Side-chain substitutions in a minibinder against nucleoside 2-deoxyribosyltransferase

The target is a bacterial nucleoside 2-deoxyribosyltransferase.

Target sequence: MSAKTTIFLSGGFKSDWQLKVINRYSEKFDFFNPRNHEIKEPHLYASWDIHYVRKCDILFAYMESTNPSGFGLMFELGMAYALNKTIILVDEKSHEDPVFAKYFKIAHQPSSNVFSNLEEAFLFLDKFV

Starting binder sequence: MKYDKELEAIKVMIKDMAKDEEARKVLVMIYEAVKEIEAESDDPEEKEVLKKLIEKIYEVLTQ

The two are predicted to dock like this:
Amino acid sequence: MSAKTTIFLSGGFKSDWQLKVINRYSEKFDFFNPRNHEIKEPHLYASWDIHYVRKCDILFAYMESTNPSGFGLMFELGMAYALNKTIILVDEKSHEDPVFAKYFKIAHQPSSNVFSNLEEAFLFLDKFV
Amino acid sequence: MKYDKELEAIKVMIKDMAKDEEARKVLVMIYEAVKEIEAESDDPEEKEVLKKLIEKIYEVLTQ
């Protein structure tokens, strides 16, 4: 029995972007949302994140302009790349801000589907069945 | 330090990635990029975090 395509949501917790993605696509995709586990111990939430990055079909990474994702996103992207996952990277600020581009240089190297806003990424996701 | 929990979580992921040959190649790419970012940074706290990441990646790649 085939399950729905699963998306791991990688990004900052200072906005409601994860809910925006989930609410839009809940009928088409299943989601692994790190925000839901509420695990506080770093070794445990790293283990959770590693497990579900390995299990997902798509890693969706959002580098929101006012919601820094930190360095963890870079390694999640790298892991997904090494595992041949489909990667979607939304990078809102690097094209406008050279300082910001410096921080996200790592994120761009393993990514093949890069968008500058959520709407463009959603047009791509609309093409999945 | 404000990055302590994040750094601990990332170190776990670095160690996991080192177990796989393709992921190790990605760690080499990240290592080189982080070194470049560290050299260009003007923020002492950011530089300290980046140095710790560089050290950890080097450790797992050379063990």
């Amino acid at each position: 029995m085939s399950a729905k395509t699963t998306i791991f949501l990688s990004g900052g917790f200072k906005s409601d972007w994860q809910l925006k993605v989930i609410n839009r696509y809940s009928e088409k995709f299943d989601f692994f949302n790190p925000r839901n586990h509420e695990i506080k111990e770093p070794h445990l939430y790293a283990s959770w994140d590693i497990h579900y990055v390995r299990k997902c079909d798509i890693l969706f990474a959002y580098m929101e302009s006012t919601n820094p994702s930190g360095f963890g996103l870079m390694f999640e992207l790298g892991m997904a790349y090494a595992l041949n996952k489909t990667i979607i990277l939304v990078d809102e600020k690097s094209h406008e801000d050279p300082v910001f581009a410096k921080y996200f240089k790592i994120a761009h190297q393993p990514s093949s589907n890069v968008f500058s806003n959520l709407e463009e990424a959603f047009l791509f996701l609309d093409k999945f069945v | 330090m404000k990055y302590d929990k994040e750094l601990e979580a990332i170190k776990v992921m670095i160690k996991d990635m080192a177990k796989d040959e393709e992921a190790r190649k990605v760690l080499v790419m990240i290592y080189e990029a982080v070194k470049e970012i560290e050299a260009e940074s003007d923020d002492p706290e950011e530089k300290e975090v980046l140095k710790k990441l560089i050290e950890k990646i080097y450790e797992v790649l050379t063990q």

All structures and binding changes are computed rather than measured, and reflect how a structure prediction model rates each variant's interface.

The first design makes the binder substitutions E6N, E40P, L50R and L53F, and the result is a large predicted loss. Originally, binder Glu6 hydrogen-bonds to the backbone of target Phe71 and Gly72, Glu40 lies against target Lys102, and both leucines touch target Phe71. The variant cannot be placed reliably, so its contacts are unknown, though a helical proline and a charge beside an aromatic ring are plausible liabilities. The starting sequence remains the working design.

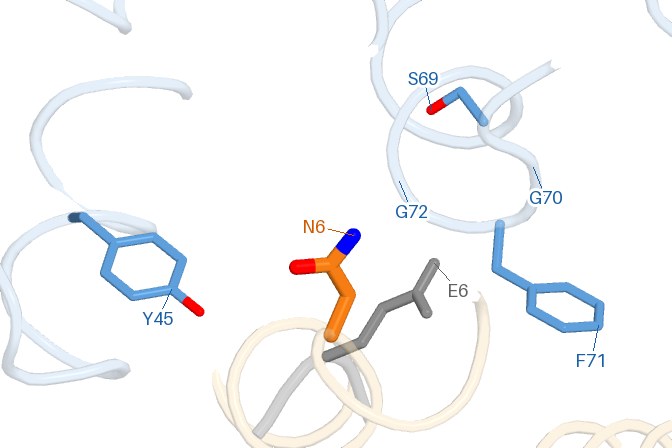
E6N near target Phe71 and Gly72, with the old side chain in gray, the new one in orange and target residues in blue. In every panel, a dashed line is a polar contact in that particular model; a bond that most other predictions lack is treated as absent in the text.

With E6L and M13Y, both in helix 1, the modelled interface deteriorates sharply. Binder Leu6 touches target Phe71, but its side chain cannot make the glutamate's hydrogen bonds. Binder Tyr13 keeps the methionine's contacts with target Ile50, Phe75 and Glu76, hydrogen-bonds to Glu76, and takes over target Met79 from binder Met17. Either the missing backbone bonds or the bulkier ring could be responsible.

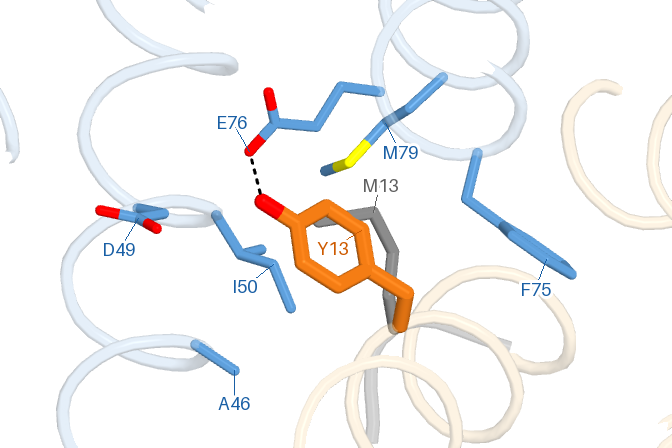
M13Y among target Ile50, Phe75, Glu76 and Met79.

I14K with S41N gives a far poorer predicted binder, with no dependable placement. Binder Ile14 rests on target Phe75, whereas the binder's loop residue Ser41 has no lasting target contact. Putting a charge at a hydrophobic contact is therefore the likelier cause.

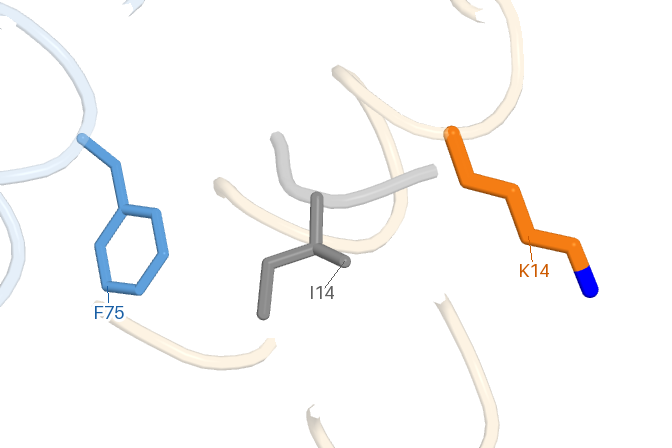
I14K beside target Phe75, with the variant laid onto the earlier design's pose.

K5Y and V34Y leave predicted binding about the same. Binder position 5 still touches target Pro42 but loses a backbone hydrogen bond to target Tyr45, while Tyr34 in helix 2 newly reaches target Phe71 and Phe75. The added aromatic packing brings no net benefit in this pair, and neither substitution is kept.

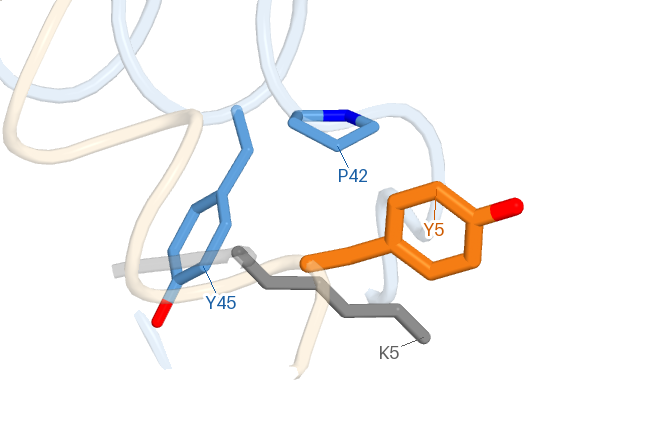
K5Y beside target Pro42 and Tyr45.

The pair D16E and I37L is also neutral in the model and is set aside. Binder Glu16 preserves the aspartate's packing against target Ile50 and salt bridge to target Arg54, suggesting that either acid serves. Binder Ile37 only grazes target Tyr103, and the leucine settles against target Val99.

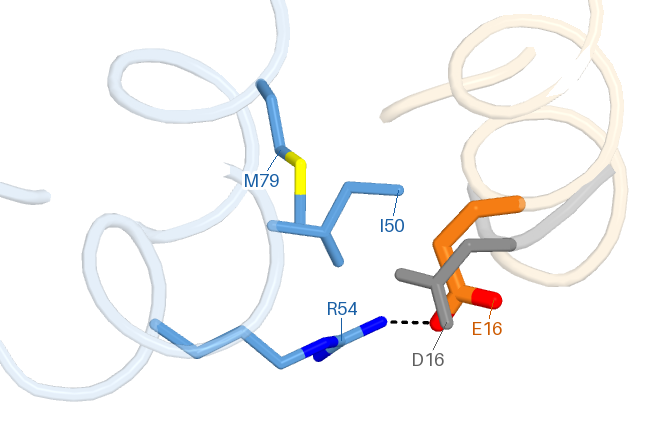
D16E near target Ile50 and Arg54.

Combining I10V, M29R, I37Y and E46I brings a predicted gain. In helix 2, binder Tyr37 spreads across target Val99, Phe100 and Tyr103, and Arg29 hydrogen-bonds to target Gln109, which the methionine hardly reached. Binder Val10 retains target Phe71 and Phe75 but not Gly72, while Ile46 in helix 3 trades the glutamate's hydrogen bond and packing with target Tyr103 for contact with Phe71. Elsewhere, binder Tyr3 and Glu6 engage target Ser69, and binder Ile30 leaves target Ile106. A broad ring covering a hydrophobic patch is an attractive explanation, but no substitution is isolated. This becomes the working design.

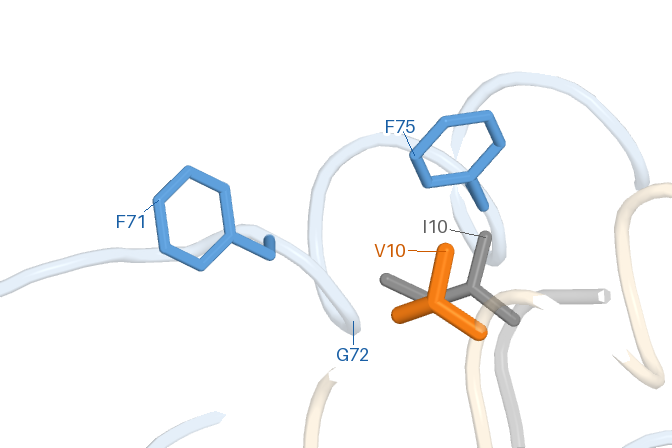
I10V beside target Phe71, Gly72 and Phe75.

A design carrying E6Q, M13R, I46F and L50I is much less likely to bind, by the model, and has no trustworthy bound structure. It alters binder positions 6, 46 and 50 around target Phe71, and adds a charge where binder Met13 lies against target Ile50 and Phe75. Any of these could contribute.

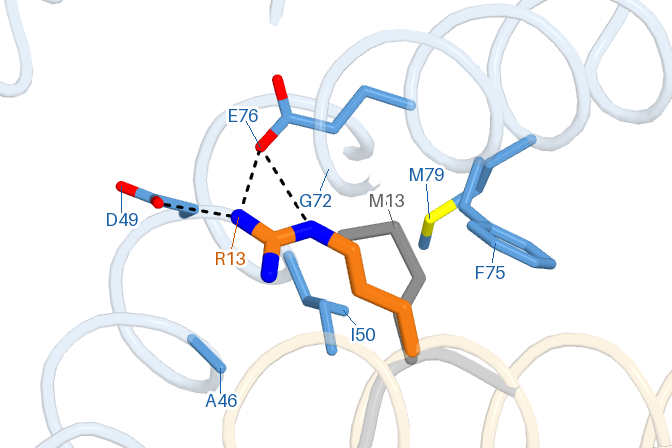
M13R near target Ile50, Phe75 and Glu76.

V10T, E36P, Y37F and V49I together are predicted to destabilize the complex. Binder Thr10 and Ile49 keep their predecessors' partners, although the threonine brings a hydroxyl near target Phe71 and Phe75. Binder Phe37 loses target Phe100, and Pro36 gives up a faint contact with target Lys102. Because proline cannot donate a backbone hydrogen bond, it may also distort helix 2.

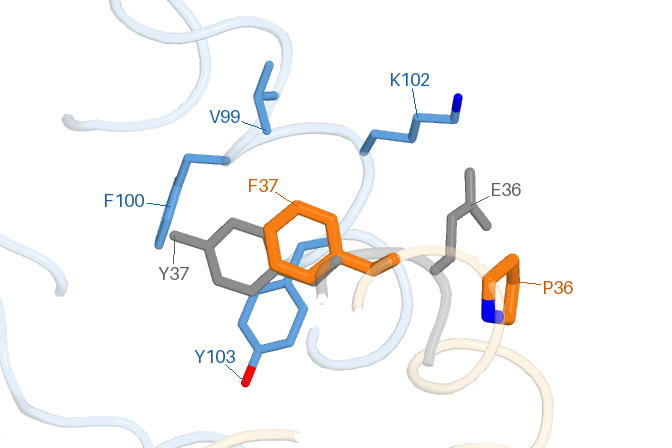
Y37F and E36P near target Val99, Phe100, Lys102 and Tyr103.

M13D, D16E, R29G and E40L produce a large predicted loss, and the model finds no convincing arrangement. The set removes the binder side chains that bond to target Gln109 and Lys102. It also puts a short acid at binder position 13, where hydrophobic neighbours and the like charge of target Glu76 probably disfavor it.

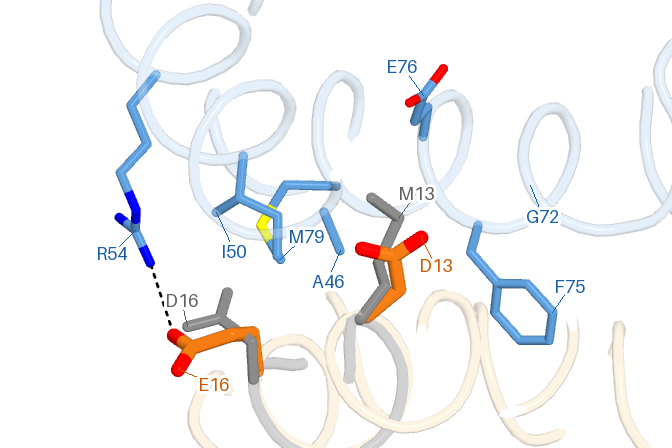
M13D and D16E near target Ile50, Arg54, Phe75 and Glu76.

With D16E, R29M, Y37L and V49A, the design is a poorer predicted binder. Binder Glu16 keeps the salt bridge to target Arg54, Ala49 still touches target Phe71, and Met29 exchanges the bond to target Gln109 for packing against target Ile106. Binder Leu37 holds only target Tyr103, so reduced coverage of that patch may explain the decline.

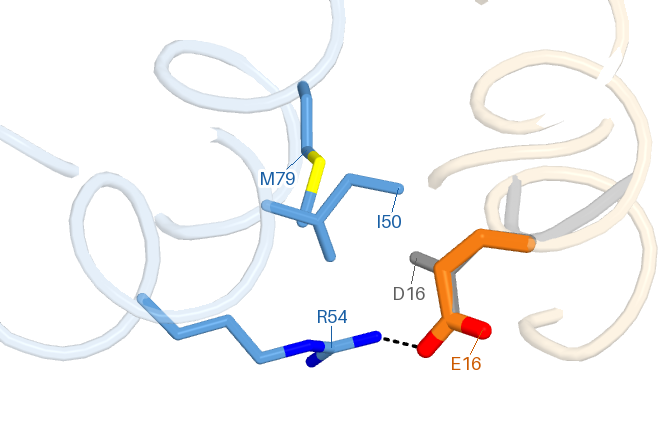
D16E beside target Ile50, Arg54 and Met79.

The modelled interface also deteriorates under V12Y and Y37V. Binder Tyr12 meets target His43 and Ala46 just as the valine does. Binder Val37 touches target Lys102 and Tyr103 but gives up Val99 and Phe100, and binder Ile46 slips off target Phe71. This again suggests that the large ring at position 37 is useful.

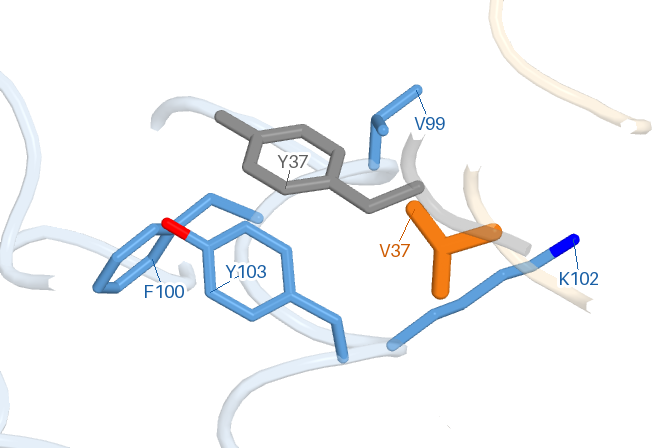
Y37V near target Val99, Phe100, Lys102 and Tyr103.

Y3F and V49A are predicted to stabilize the complex. In the binder's opening loop, Phe3 keeps the tyrosine's contacts with target Ser69 and Phe71 and adds Pro68, perhaps because a ring without a hydroxyl fits better against the nonpolar proline. Binder Ala49 still reaches target Phe71, though binder Ile46 largely loses it. The two effects are not separated, and both substitutions enter the working design.

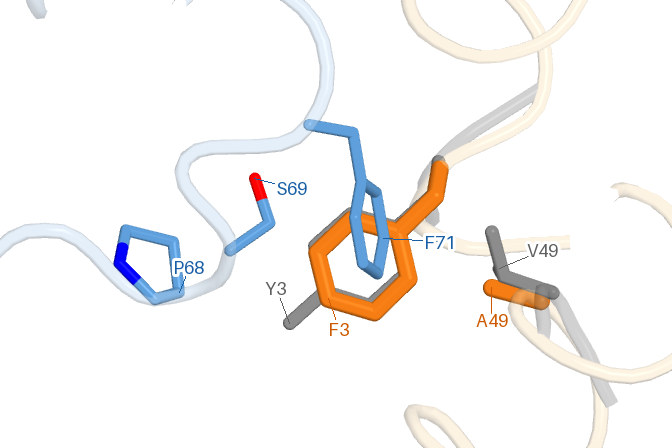
Y3F and V49A near target Pro68, Ser69 and Phe71.

V26G with I46V causes a large predicted loss. Binder Val26 in helix 2 fits against target Gly78, Tyr81 and Ala82, whereas glycine scarcely reaches this surface and may loosen the helix. Binder Val46 has no persistent partner, and binder Phe3 and Glu6 both lose target Ser69. A new salt bridge from binder Asp20 to target Arg54 does not compensate.

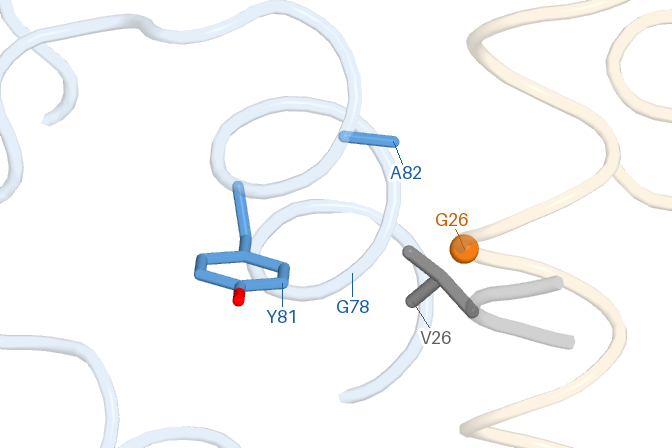
V26G beside target Gly78, Tyr81 and Ala82.

After L27F, E40R, A49K and L53V, the modelled interface deteriorates severely. Binder Phe27 extends from target Phe75 to Gly78 and Met79, but binder Met17 loses Gly78, possibly through crowding. Binder Arg40 puts a like charge near target Lys102 in place of a salt bridge, Lys49 leaves target Phe71, and Val53 no longer reaches target Phe75. Repulsion and thinner packing may both matter.

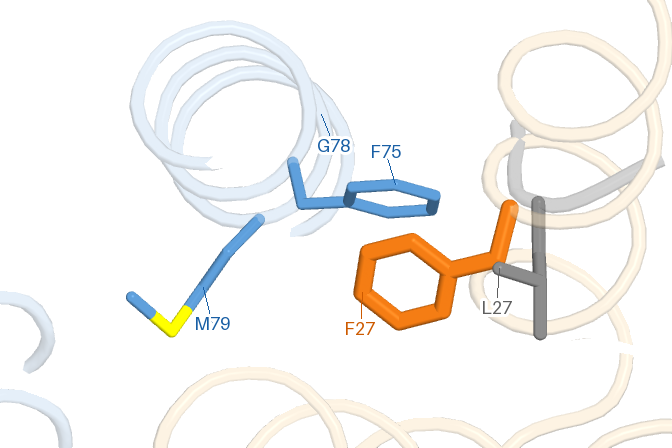
L27F near target Phe75, Gly78 and Met79.

E6D, V12L, M17V and R29K make a far poorer predicted binder whose position on the target is uncertain. Each substitution preserves chemical class, but reach may be what counts. Aspartate could fall short of the target Ser69, Phe71 and Gly72 groups that binder Glu6 bonds to, and valine could miss target Gly78 and Met79, which binder Met17 covers.

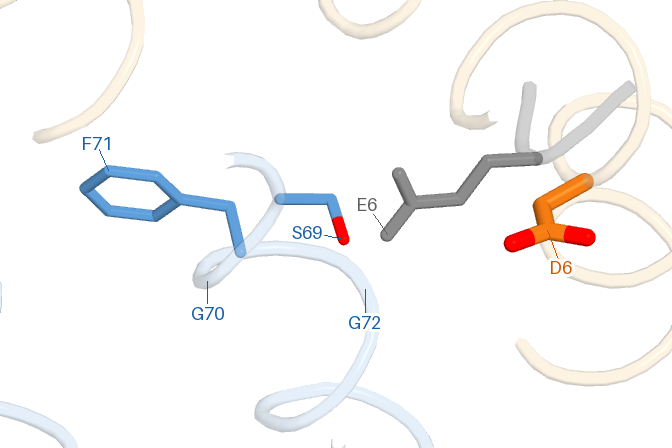
E6D near target Ser69, Gly70, Phe71 and Gly72.

V26M and Y58S make no appreciable difference to predicted binding and are not retained. Binder Met26 keeps target Gly78 and Tyr81 and exchanges Ala82 for Ile106, so the site appears to accept a longer hydrophobic side chain. Binder position 58 makes no regular contact in either form.

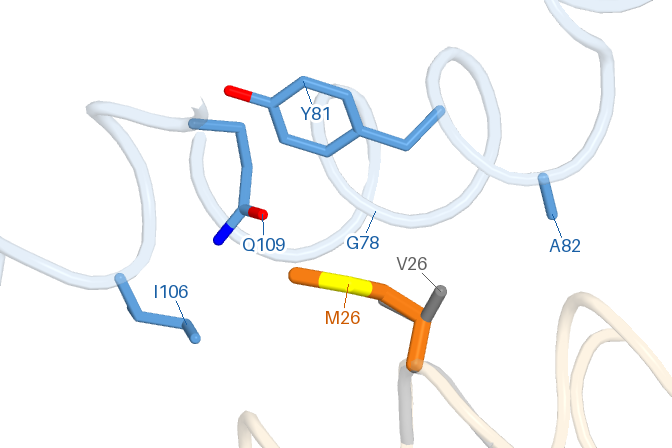
V26M among target Gly78, Tyr81, Ala82 and Ile106.

Restoring two starting residues with V10I and R29M leaves the prediction essentially level, and the working design stands. Binder Ile10 regains target Gly72, while Met29 rests on target Ile106 instead of bonding to Gln109. This suggests that the earlier gain from four substitutions owes more to I37Y, E46I or both.

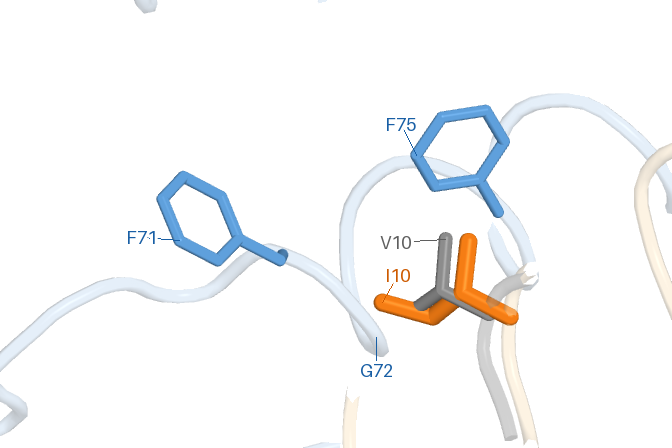
V10I beside target Phe71, Gly72 and Phe75.

E8F and M13R are predicted to destabilize the complex greatly. Binder Phe8 removes a like charge near target Glu41 and touches target His43 as well as Pro42. Binder Arg13 forms a salt bridge with target Glu76 but loses target Ile50. The contacts alone do not explain so large a loss, though the salt bridge may fail to repay the cost of taking arginine out of water.

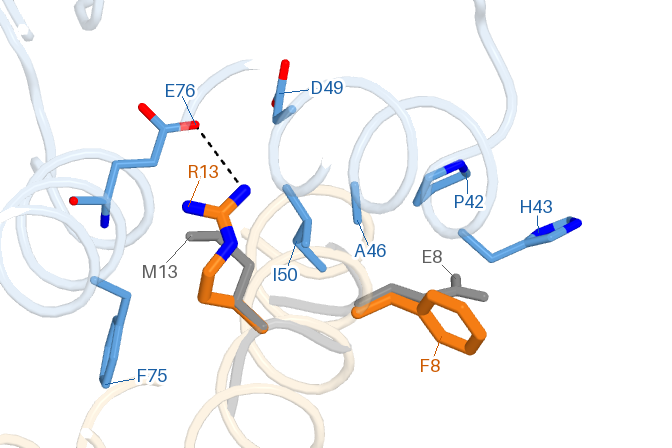
M13R and E8F near target Pro42, His43, Ile50, Phe75 and Glu76.

The best design overall carries Y3F, I10V, M29R, I37Y, E46I and V49A. It is a far better predicted binder than the start, and its interface is modelled with confidence.

Final binder sequence: MKFDKELEAVKVMIKDMAKDEEARKVLVRIYEAVKEYEAESDDPEIKEALKKLIEKIYEVLTQ

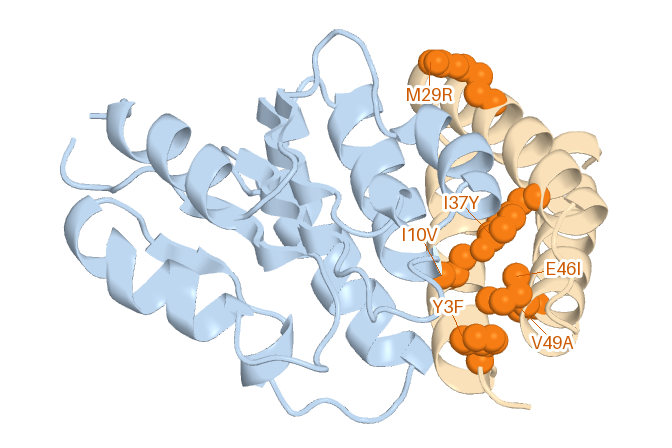
The whole final complex, with the target in pale blue, the binder in pale orange and side chains that differ from the start as orange spheres.

The predictions favor a hydrophobic face around target Phe71 and Phe75, supplied by binder Phe3, Val10, Met13, Ile14, Leu27, Ile30, Ala49, Leu50, Leu53 and Ile57. Binder position 10 accepts valine or isoleucine, and position 26 accepts valine or methionine against target Gly78 and Tyr81. Of the side chains tried at binder position 37, tyrosine best covers target Val99, Phe100 and Tyr103. Among polar contacts, the model favors binder Glu6 against the target loop and helix start from Ser69 to Gly72, an acid at binder position 16 facing target Arg54, and binder Glu40 facing target Lys102.

Every design that replaces binder Glu6 or Met13 suffers a large predicted loss, although always alongside other substitutions. With the same caveat, the predictions discourage charges on the hydrophobic face, a positive residue opposite target Lys102, and proline or glycine within helix 2.